# Mutating a nanobody against a Clostridium botulinum glutaredoxin domain

The starting design is a 125-residue nanobody (VHH) that sits across a helix and a neighbouring strand of a glutaredoxin domain-containing protein from Clostridium botulinum.

Target sequence: MIKVIGKENCPKCYITKKRLTDNEINFQYIDFEKDLNEKEQNEYISIARKQGQMALPLLFKNNTLVKTEDIL

Starting design: QVQLVESGGGSVQAGGSLRLSCAASGNTYSLQTMGWFRQGPGKEREGVASIIRLGGRTYYTDSVKGRFTISQDNAKNTIYLQMNSLKPEDTAMYFCAGSRIARHGLLRPEDVNYWGRGTQVTVSS

The two are predicted to dock like this:
């Protein structure tokens, strides 16, 4: 299952959801700001920083951070 | 958290119609799919219809195709189930369901994050 971490008012998050939907890819969506507590937020920030990813959305395949292009 | 509130249930004669509504409130922006399940007497809860909120793609169980229509009004965070040509076999408690999963296919019970309390639909002969 593809996991997408995004937020409201995020054009790239919307575009990502639309691309996944148009390609009939199942995904779970998690709002970084409203669905996660501070501990969970810090865990995602740490994972992203280790991979050089500085902005939402974050995409995971099998708990591995991936780019949209890698799954389309 | 998300709350789901159903309305529109009731009793009708076979061949009649009902329209169910389900309003979502709370943190609804994470919901990717909404849908309807039902549970008849002595039966397990089964999926009836689901809609992927982005793009509006719909899915139905075979027994309701052509008779039931799921729709949405995303400005109101509400989905509907128009039930036409009702049969006694459609008698059940109908539950609204919400999921953070965008699933291409009928929503499954294990995908559901939020359940409504249900609304009764009774179809008499």
């Amino acid at each position: 299952m593809i996991k997408v971490i995004g937020k409201e008012n995020c054009p790239k998050c919307y575009i990502t959801k639309k691309r996944l939907t148009d390609n009939e890819i199942n995904f779970q969506y998690i709002d970084f700001e409203k669905d996660l507590n501070e501990k969970e937020q810090n865990e995602y920030i740490s994972i992203a920083r280790k991979q050089g990813q500085m902005a939402l959305p974050l995409l995971f395949k099998n708990n591995t951070l991936v780019k949209t292009e890698d799954i389309l | 958290q998300v709350q789901l509130v159903e309305s529109g249930g009731g009793s009708v004669q076979a061949g009649g119609s009902l329209r169910l509504s389900c309003a979502a409130s709370g943190n609804t922006y994470s919901l990717q799919t909404m849908g309807w399940f039902r549970q008849g007497p002595g039966k397990e809860r089964e999926g009836v219809a689901s809609i992927i909120r982005l793009g509006g793609r719909t899915y139905y169980t075979d027994s309701v195709k052509g008779r039931f229509t799921i729709s949405q009004d995303n400005a109101k965070n509400t989905i509907y189930l128009q039930m036409n040509s009702l049969k006694p076999e459609d008698t059940a408690m109908y539950f609204c369901a919400g999921s953070r999963i965008a699933r291409h296919g009928l929503l499954r019970p294990e995908d559901v994050n939020y359940w409504g309390r249900g609304t009764q639909v009774t179809v008499s002969s």

Numbering is sequential along each chain, with no antibody scheme. Target residues are marked as such, and all others belong to the binder. Every structure is computed, and every verdict on binding comes from a prediction of the interface, not a measurement.

CDR3 runs alongside the target strand, with R100 and A102 pairing backbone to backbone with target Y29 and F27. I101 lies against target M1 and Q28, and H104 against target T21 and E24 to N26. In CDR1, Y29 meets target E8, D31 and K34, S30 hydrogen-bonds to target D35, and Q32 rests on target F27 and Y29. In CDR2, L54 leans on helical target residues Y14, K17 and K18, while R57 forms a salt bridge with target E24.

## 1. Y29H+Q32E+R57K+R100Y

The first candidate alters all three loops: Y29 near target E8, Q32 on the strand's aromatic rings, R57 at target E24 and the backbone-paired R100. It ranks worse than the start. H29 leaves target E8 and hydrogen-bonds to target D35, E32 gains a salt bridge with target K17, and K57 and Y100 preserve the old links. The new polar contacts may not repay the cost of shedding water, but no single mutation can be blamed.

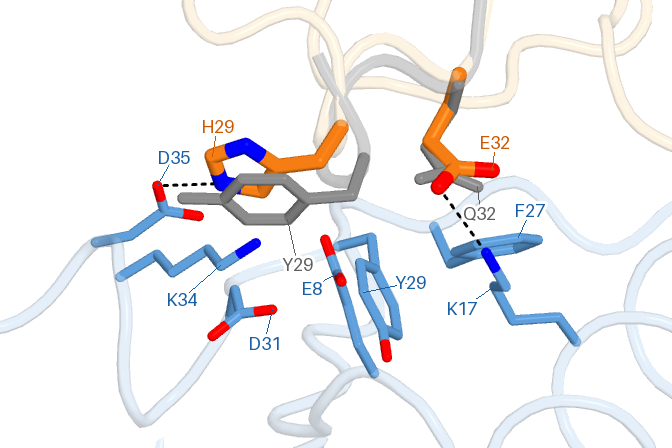
Y29H and Q32E near target E8, K17, F27 and D35, with old side chains gray, new ones orange and target residues blue. Each close-up shows one of several predicted models, with close polar atoms joined by dashes; only those that persist from model to model count as bonds in the text.

## 2. Q32M+L54Y+R57K+I101M

Q32 and R57 change again, along with L54 on the target helix and I101 beside target Q28. Predicted affinity is lower. M32 reaches target K17, M101 adds target F27, and K57 keeps its salt bridge. Y54 hydrogen-bonds to target K17 and T21 but leaves target K18, and S30 loses target D35. The larger side chains may shift the loops without improving their fit.

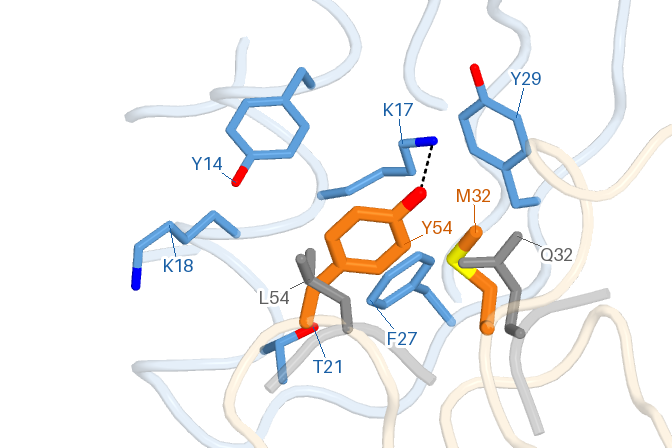
L54Y and Q32M with target Y14, K17, K18 and F27.

## 3. Y29E+L54Y+R57V+R100S

This candidate replaces Y29 near target E8, L54 on the helix, R57 at target E24 and R100 along the strand. It ranks about level with the start. E29 forms a salt bridge with target K17, Y54 stays on the helix and S100 retains the backbone pairing, while V57 gives up target E24. Gains and losses may cancel, and the R57 salt bridge appears dispensable in this combination.

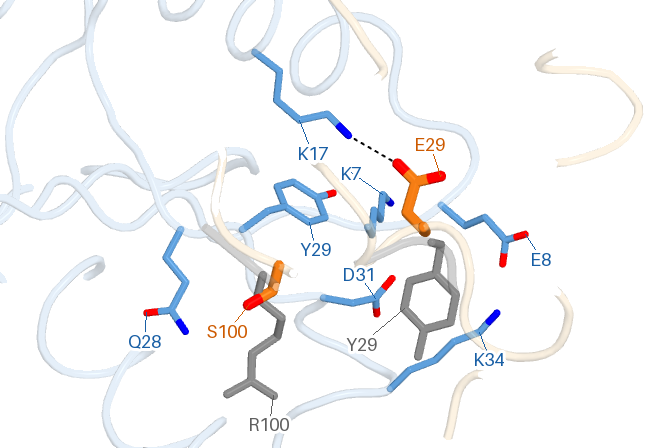
Y29E and R100S with target E8, K17, Q28 and Y29.

## 4. A102V

A102 touches the ring of target F27 and pairs with its backbone. Valine comes out ahead in the prediction, making this the best design so far. Both contacts persist, R100 gains a salt bridge with target D35, and H104 hydrogen-bonds to the backbone of target I25, although Q32 leaves target F27. Valine favors an extended backbone and offers more nonpolar surface, which plausibly steadies the strand pairing.

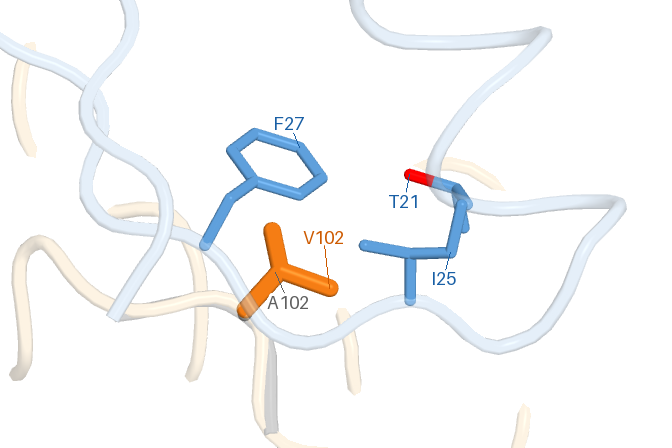
A102V beside target T21, I25 and F27.

## 5. H104F

In the A102V design, H104 lies against target T21 and E24 to N26 and bonds to the target I25 backbone. With phenylalanine, the candidate is predicted to bind more weakly. The new ring covers the same residues but has no polar atom for that hydrogen bond, which likely explains the loss in this setting.

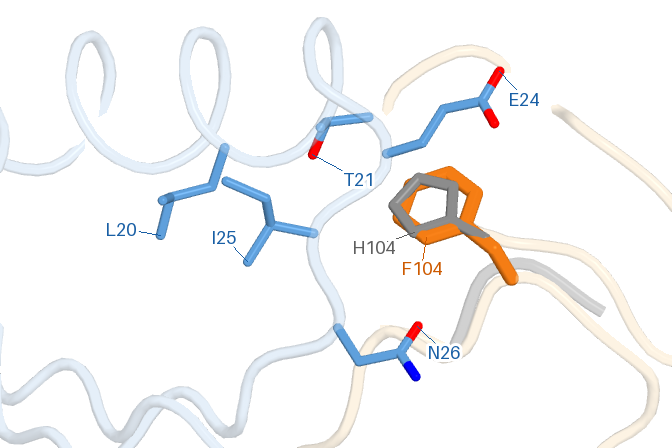
H104F among target T21, E24, I25 and N26.

## 6. Y29R+S30D+R57H+R103Y

In the best design so far, Y29 contacts target K7 and E8, S30 grazes target D35, R57 pairs with target E24, and R103 brushes target M1 and N26. The candidate falls far behind in the prediction. R29 lands near target K34 and D30 near target D35, so repulsion between like charges is a likely cause. Y103 settles on target N26, but H57 loses the salt bridge and R100 loses its backbone pairing.

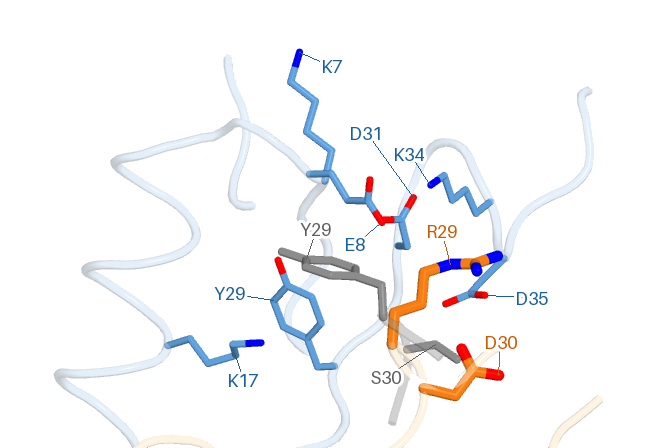
Y29R and S30D near target E8, K34 and D35.

## 7. Y29D+S30K

Y29, at target K7 and E8, now becomes acidic, and S30, at the edge of target D35, becomes basic. Predicted affinity is much lower. D29 and K30 form salt bridges with target K34 and D35 respectively, but D29 also sits close to acidic target E8, and N27 loses its bond to target D35. Repulsion and the missing ring probably outweigh the new pairs.

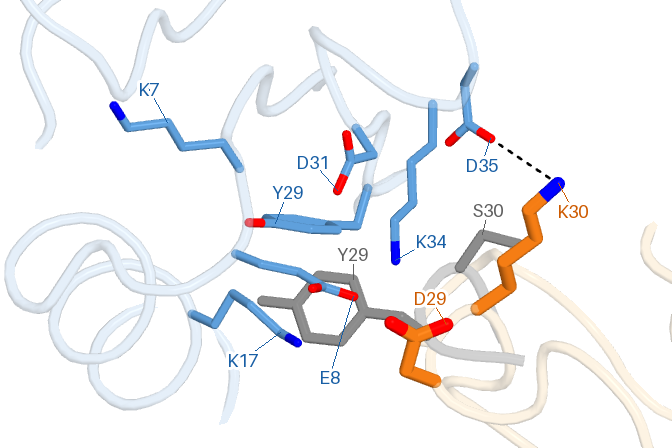
Y29D and S30K near target K7, E8, K34 and D35.

## 8. R100S+V102I

Both positions pair with the target strand, with R100 also reaching target D35 and V102 touching target F27. The prediction is essentially unchanged. S100 trades the salt bridge for a hydrogen bond to target Q28, and I102 extends to target K17. Both backbone links survive, suggesting that they matter more than the exact side chains.

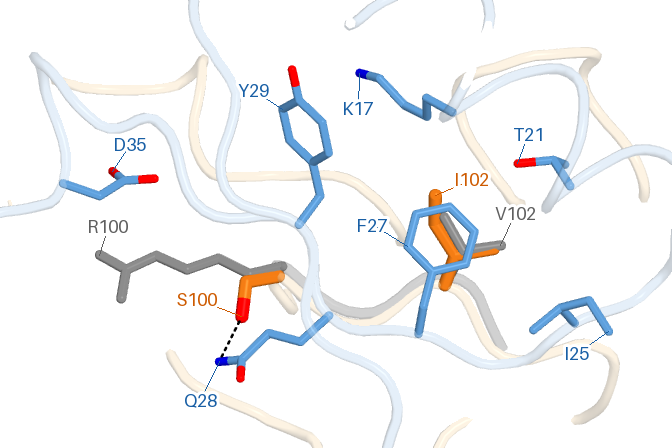
V102I and R100S with target K17, F27, Q28 and D35.

## 9. N27Y+V102I

N27 touches target K34 and hydrogen-bonds to target D35, while V102 rests on target F27. Together the mutations are predicted to be harmless, with no clear gain. Y27 spreads over target E8, D31 and K34 and shifts its hydrogen bond to target D31. I102 again reaches target K17. Both sites seem to accept extra bulk, and the design carrying only A102V stays in place.

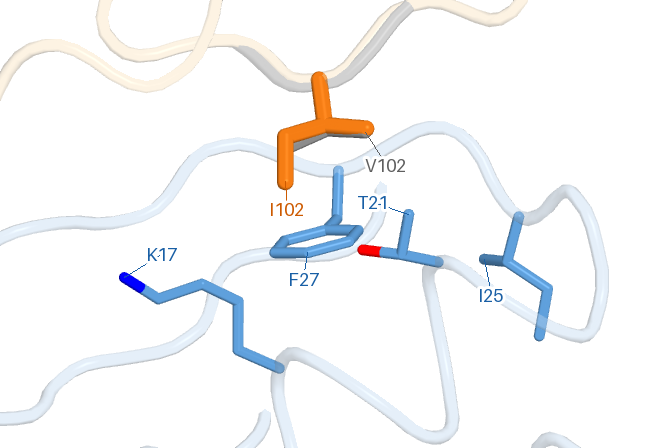
V102I with target K17, T21, I25 and F27.

## 10. S30R+G55K+V102A+H104F

S30 only grazes target D35, and G55 in CDR2 has no lasting contact. V102, on target F27, reverts to alanine, and H104, bonded to the target I25 backbone, becomes phenylalanine. This candidate is predicted to bind more tightly and becomes the best design so far.

R30 lies along target K34 and forms a salt bridge with target D35. K55 rests on target T21 and pairs with target E24, and Y29 gains hydrogen bonds to target K17 and D31. A102 and F104 keep their backbone links. Alanine at 102 and phenylalanine at 104 each ranked worse in earlier single comparisons, so the new basic residues are the likelier source of the gain, though neither is isolated.

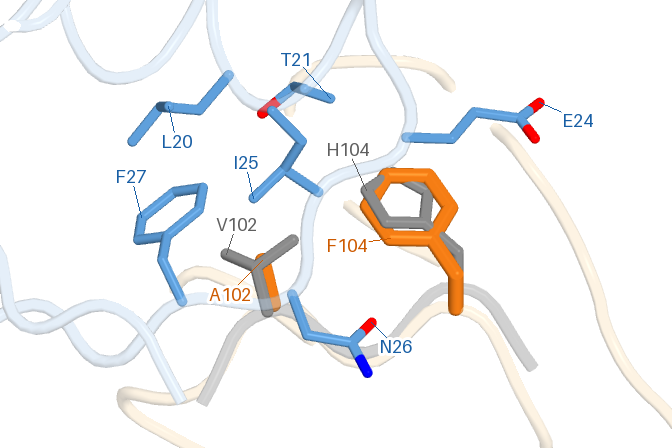
H104F and V102A with target T21, E24, I25, N26 and F27.

## 11. Y29K+R100D+A102V+R103I

Y29 now touches target E8, K17, Y29 and D31. R100 pairs with target D35, A102 meets target F27, and R103 skims target M1 and N26. The candidate ranks far worse, and the prediction finds no reliable placement for it. Losing the tyrosine and putting an acid near target D35 are plausible causes, but there are no dependable contacts to confirm either.

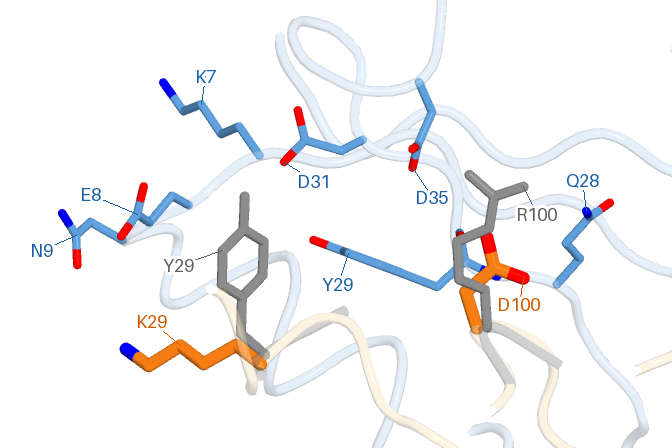
Y29K and R100D overlaid on the earlier design's pose, near target E8, Y29, D31 and D35.

## 12. R100H+P109E

R100 holds the backbone of target Y29 and the charge of target D35, whereas P109, further along CDR3, makes no steady contact. The pair is predicted to be helpful and is carried forward as the best design so far. H100 keeps only the backbone bond, E109 stays clear of the target, R103 settles on target N26, and K55 loses its salt bridge. These contacts do not explain the gain, which may involve the shape of the loop.

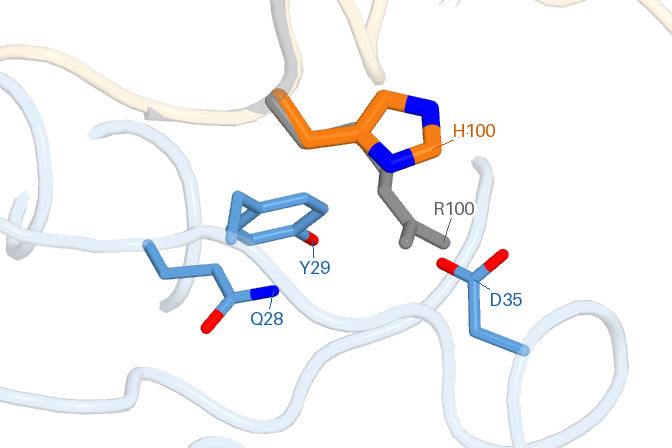
R100H with target Q28, Y29 and D35.

## 13. R30Q+L54I+K55T+I101L

R30 pairs with target D35, L54 and K55 lie on the target helix, and I101 touches target Q28. Predicted binding is far weaker, and the position of the nanobody becomes uncertain. Removing positive charges near target D35 and E24 may contribute, as may reshaping the nonpolar side chains, but the effects cannot be separated.

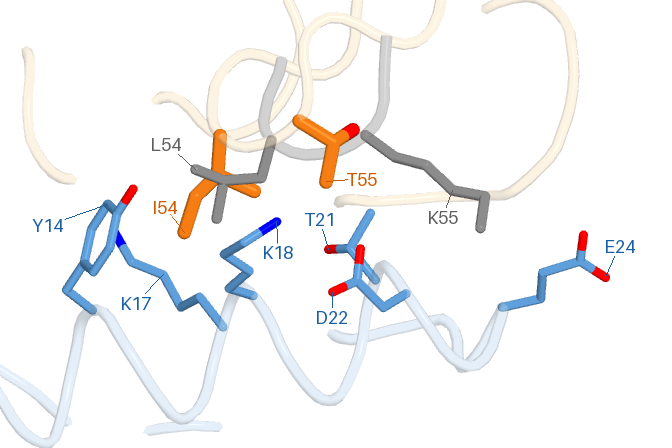
L54I and K55T with target Y14, K17, K18, T21 and E24.

## 14. R30L+Q32E+R57K+F104K

The mutations replace R30 at target D35, Q32 on target F27 and Y29, R57 at target E24, and F104 over target T21, E24 and I25. The result ranks far below the best design so far. E32 forms a salt bridge with target K17, and K104 and K55 both pair with target E24. However, L30 abandons target D35, K57 disengages and the ring at 104 is gone. The new charge pairs apparently cannot replace what is lost.

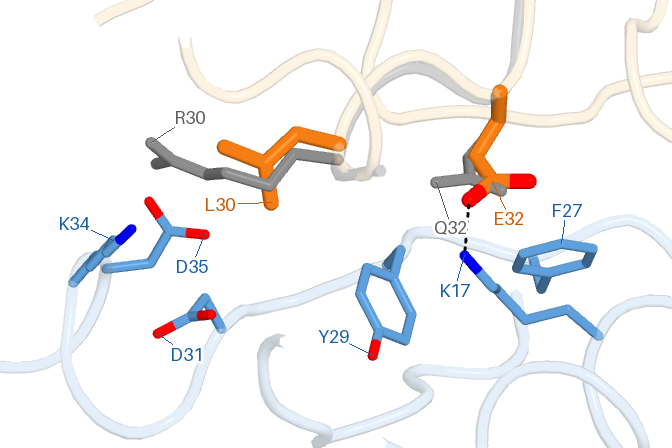
Q32E and R30L with target K17, F27, Y29 and D35.

## 15. I101L

I101 lies against target Q28, between the backbone-paired residues of CDR3. Its isomer leucine is predicted to be harmful. L101 keeps target Q28 and adds target M1, while R103 slips off target N26. Isoleucine branches next to the backbone and favors strand geometry, so it may hold this segment in shape better.

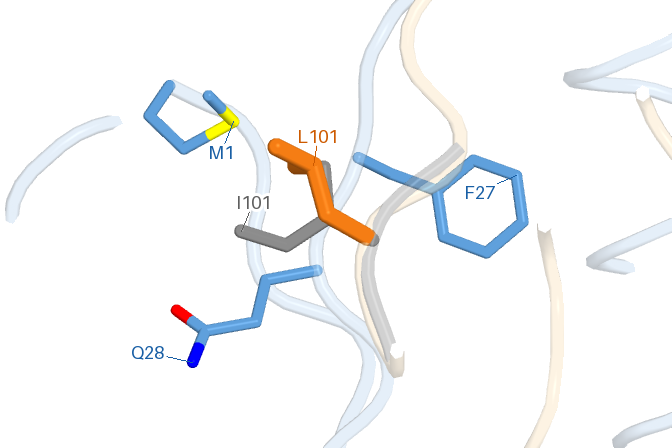
I101L beside target M1, F27 and Q28.

## 16. Q32E+K55S

Q32 rests on target F27 and Y29, and K55 on target T21. Replacing both leaves predicted affinity much lower. E32 again pairs with target K17, but S55 scarcely reaches target T21, and Y29, R30 and L54 each lose contact with part of the target. Burying an acid against aromatic rings may be costly, and so may shortening the lysine.

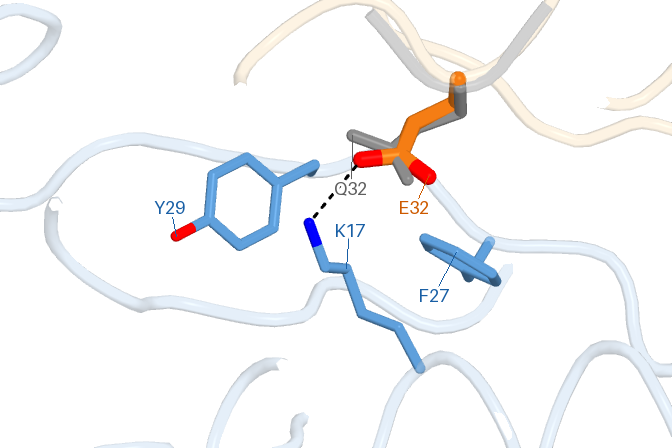
Q32E with target K17, F27 and Y29.

## 17. Y29F+R30S+K55G+I101E

Y29 hydrogen-bonds to target K17, D31 and K34, R30 pairs with target D35, K55 touches target T21, and I101 meets target Q28. The candidate comes out far behind in the prediction. F29 keeps much of the ring contact but none of the hydrogen bonds. S30 makes a weaker, uncharged link to target D35, G55 loses contact, and E101 stays on target Q28. The drop probably reflects several losses together.

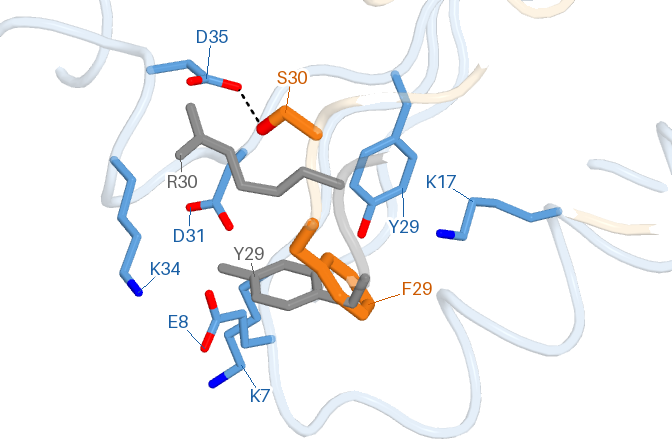
Y29F and R30S with target K7, E8, D31, K34 and D35.

## 18. N27E+Q32R+L54E+R103L

Charges replace N27 at target K34, Q32 on target F27 and Y29, and L54 on the helix, while R103 at target N26 becomes nonpolar. The candidate ranks far worse and yields no trustworthy docked position. R32 could repel target K17, and E54 removes a nonpolar contact, but both explanations are conjecture.

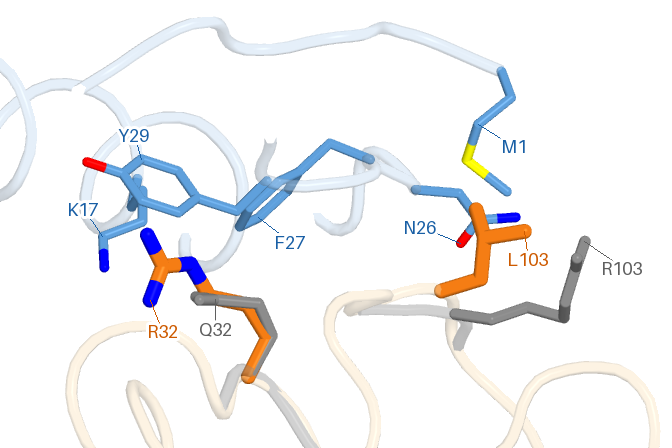
R103L and Q32R overlaid on the earlier design's pose, near target K17, N26, F27 and Y29.

## The final design and what the target favors

The best design overall is candidate 12, which differs from the start by S30R+G55K+R100H+H104F+P109E. It ranks far better than the start, and its interface is predicted with confidence.

Final design: QVQLVESGGGSVQAGGSLRLSCAASGNTYRLQTMGWFRQGPGKEREGVASIIRLKGRTYYTDSVKGRFTISQDNAKNTIYLQMNSLKPEDTAMYFCAGSHIARFGLLREEDVNYWGRGTQVTVSS

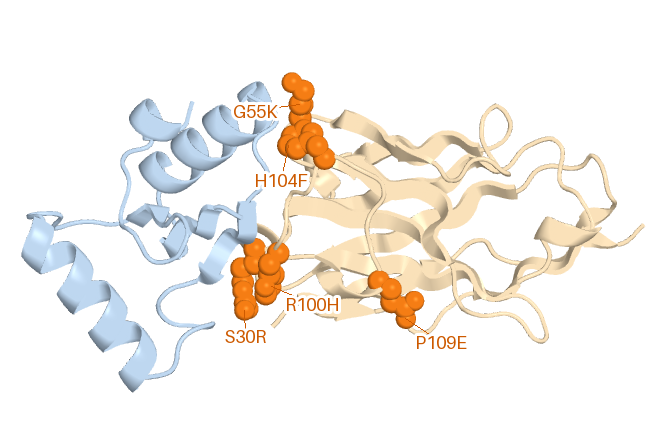
The final complex, with the target pale blue, the binder pale orange and side chains that differ from the start shown as orange spheres.

The predictions favor a CDR3 that pairs its backbone with target F27 and Y29. Position 100 accepts serine, arginine or histidine, position 101 does best with isoleucine, and position 102 suits a small or branched nonpolar residue. Position 104 favors a ring over target T21, E24 and I25, with histidine ahead of phenylalanine when compared directly.

Around this core, the predictions favor tyrosine at 29 for both ring contact and hydrogen bonding, arginine at 30 facing target D35, and neutral glutamine at 32. On the helix they favor leucine at 54 and lysine at 55, with R57 reaching target E24. Every candidate that removes R30 or K55 ranks far worse, though always with other mutations present.

The predictions argue against like charges near target E8, K34 or D35, and against trading ring contacts for charge pairs. An extra salt bridge is not enough in itself: E32 repeatedly pairs with target K17, yet every candidate carrying it is predicted to bind more weakly.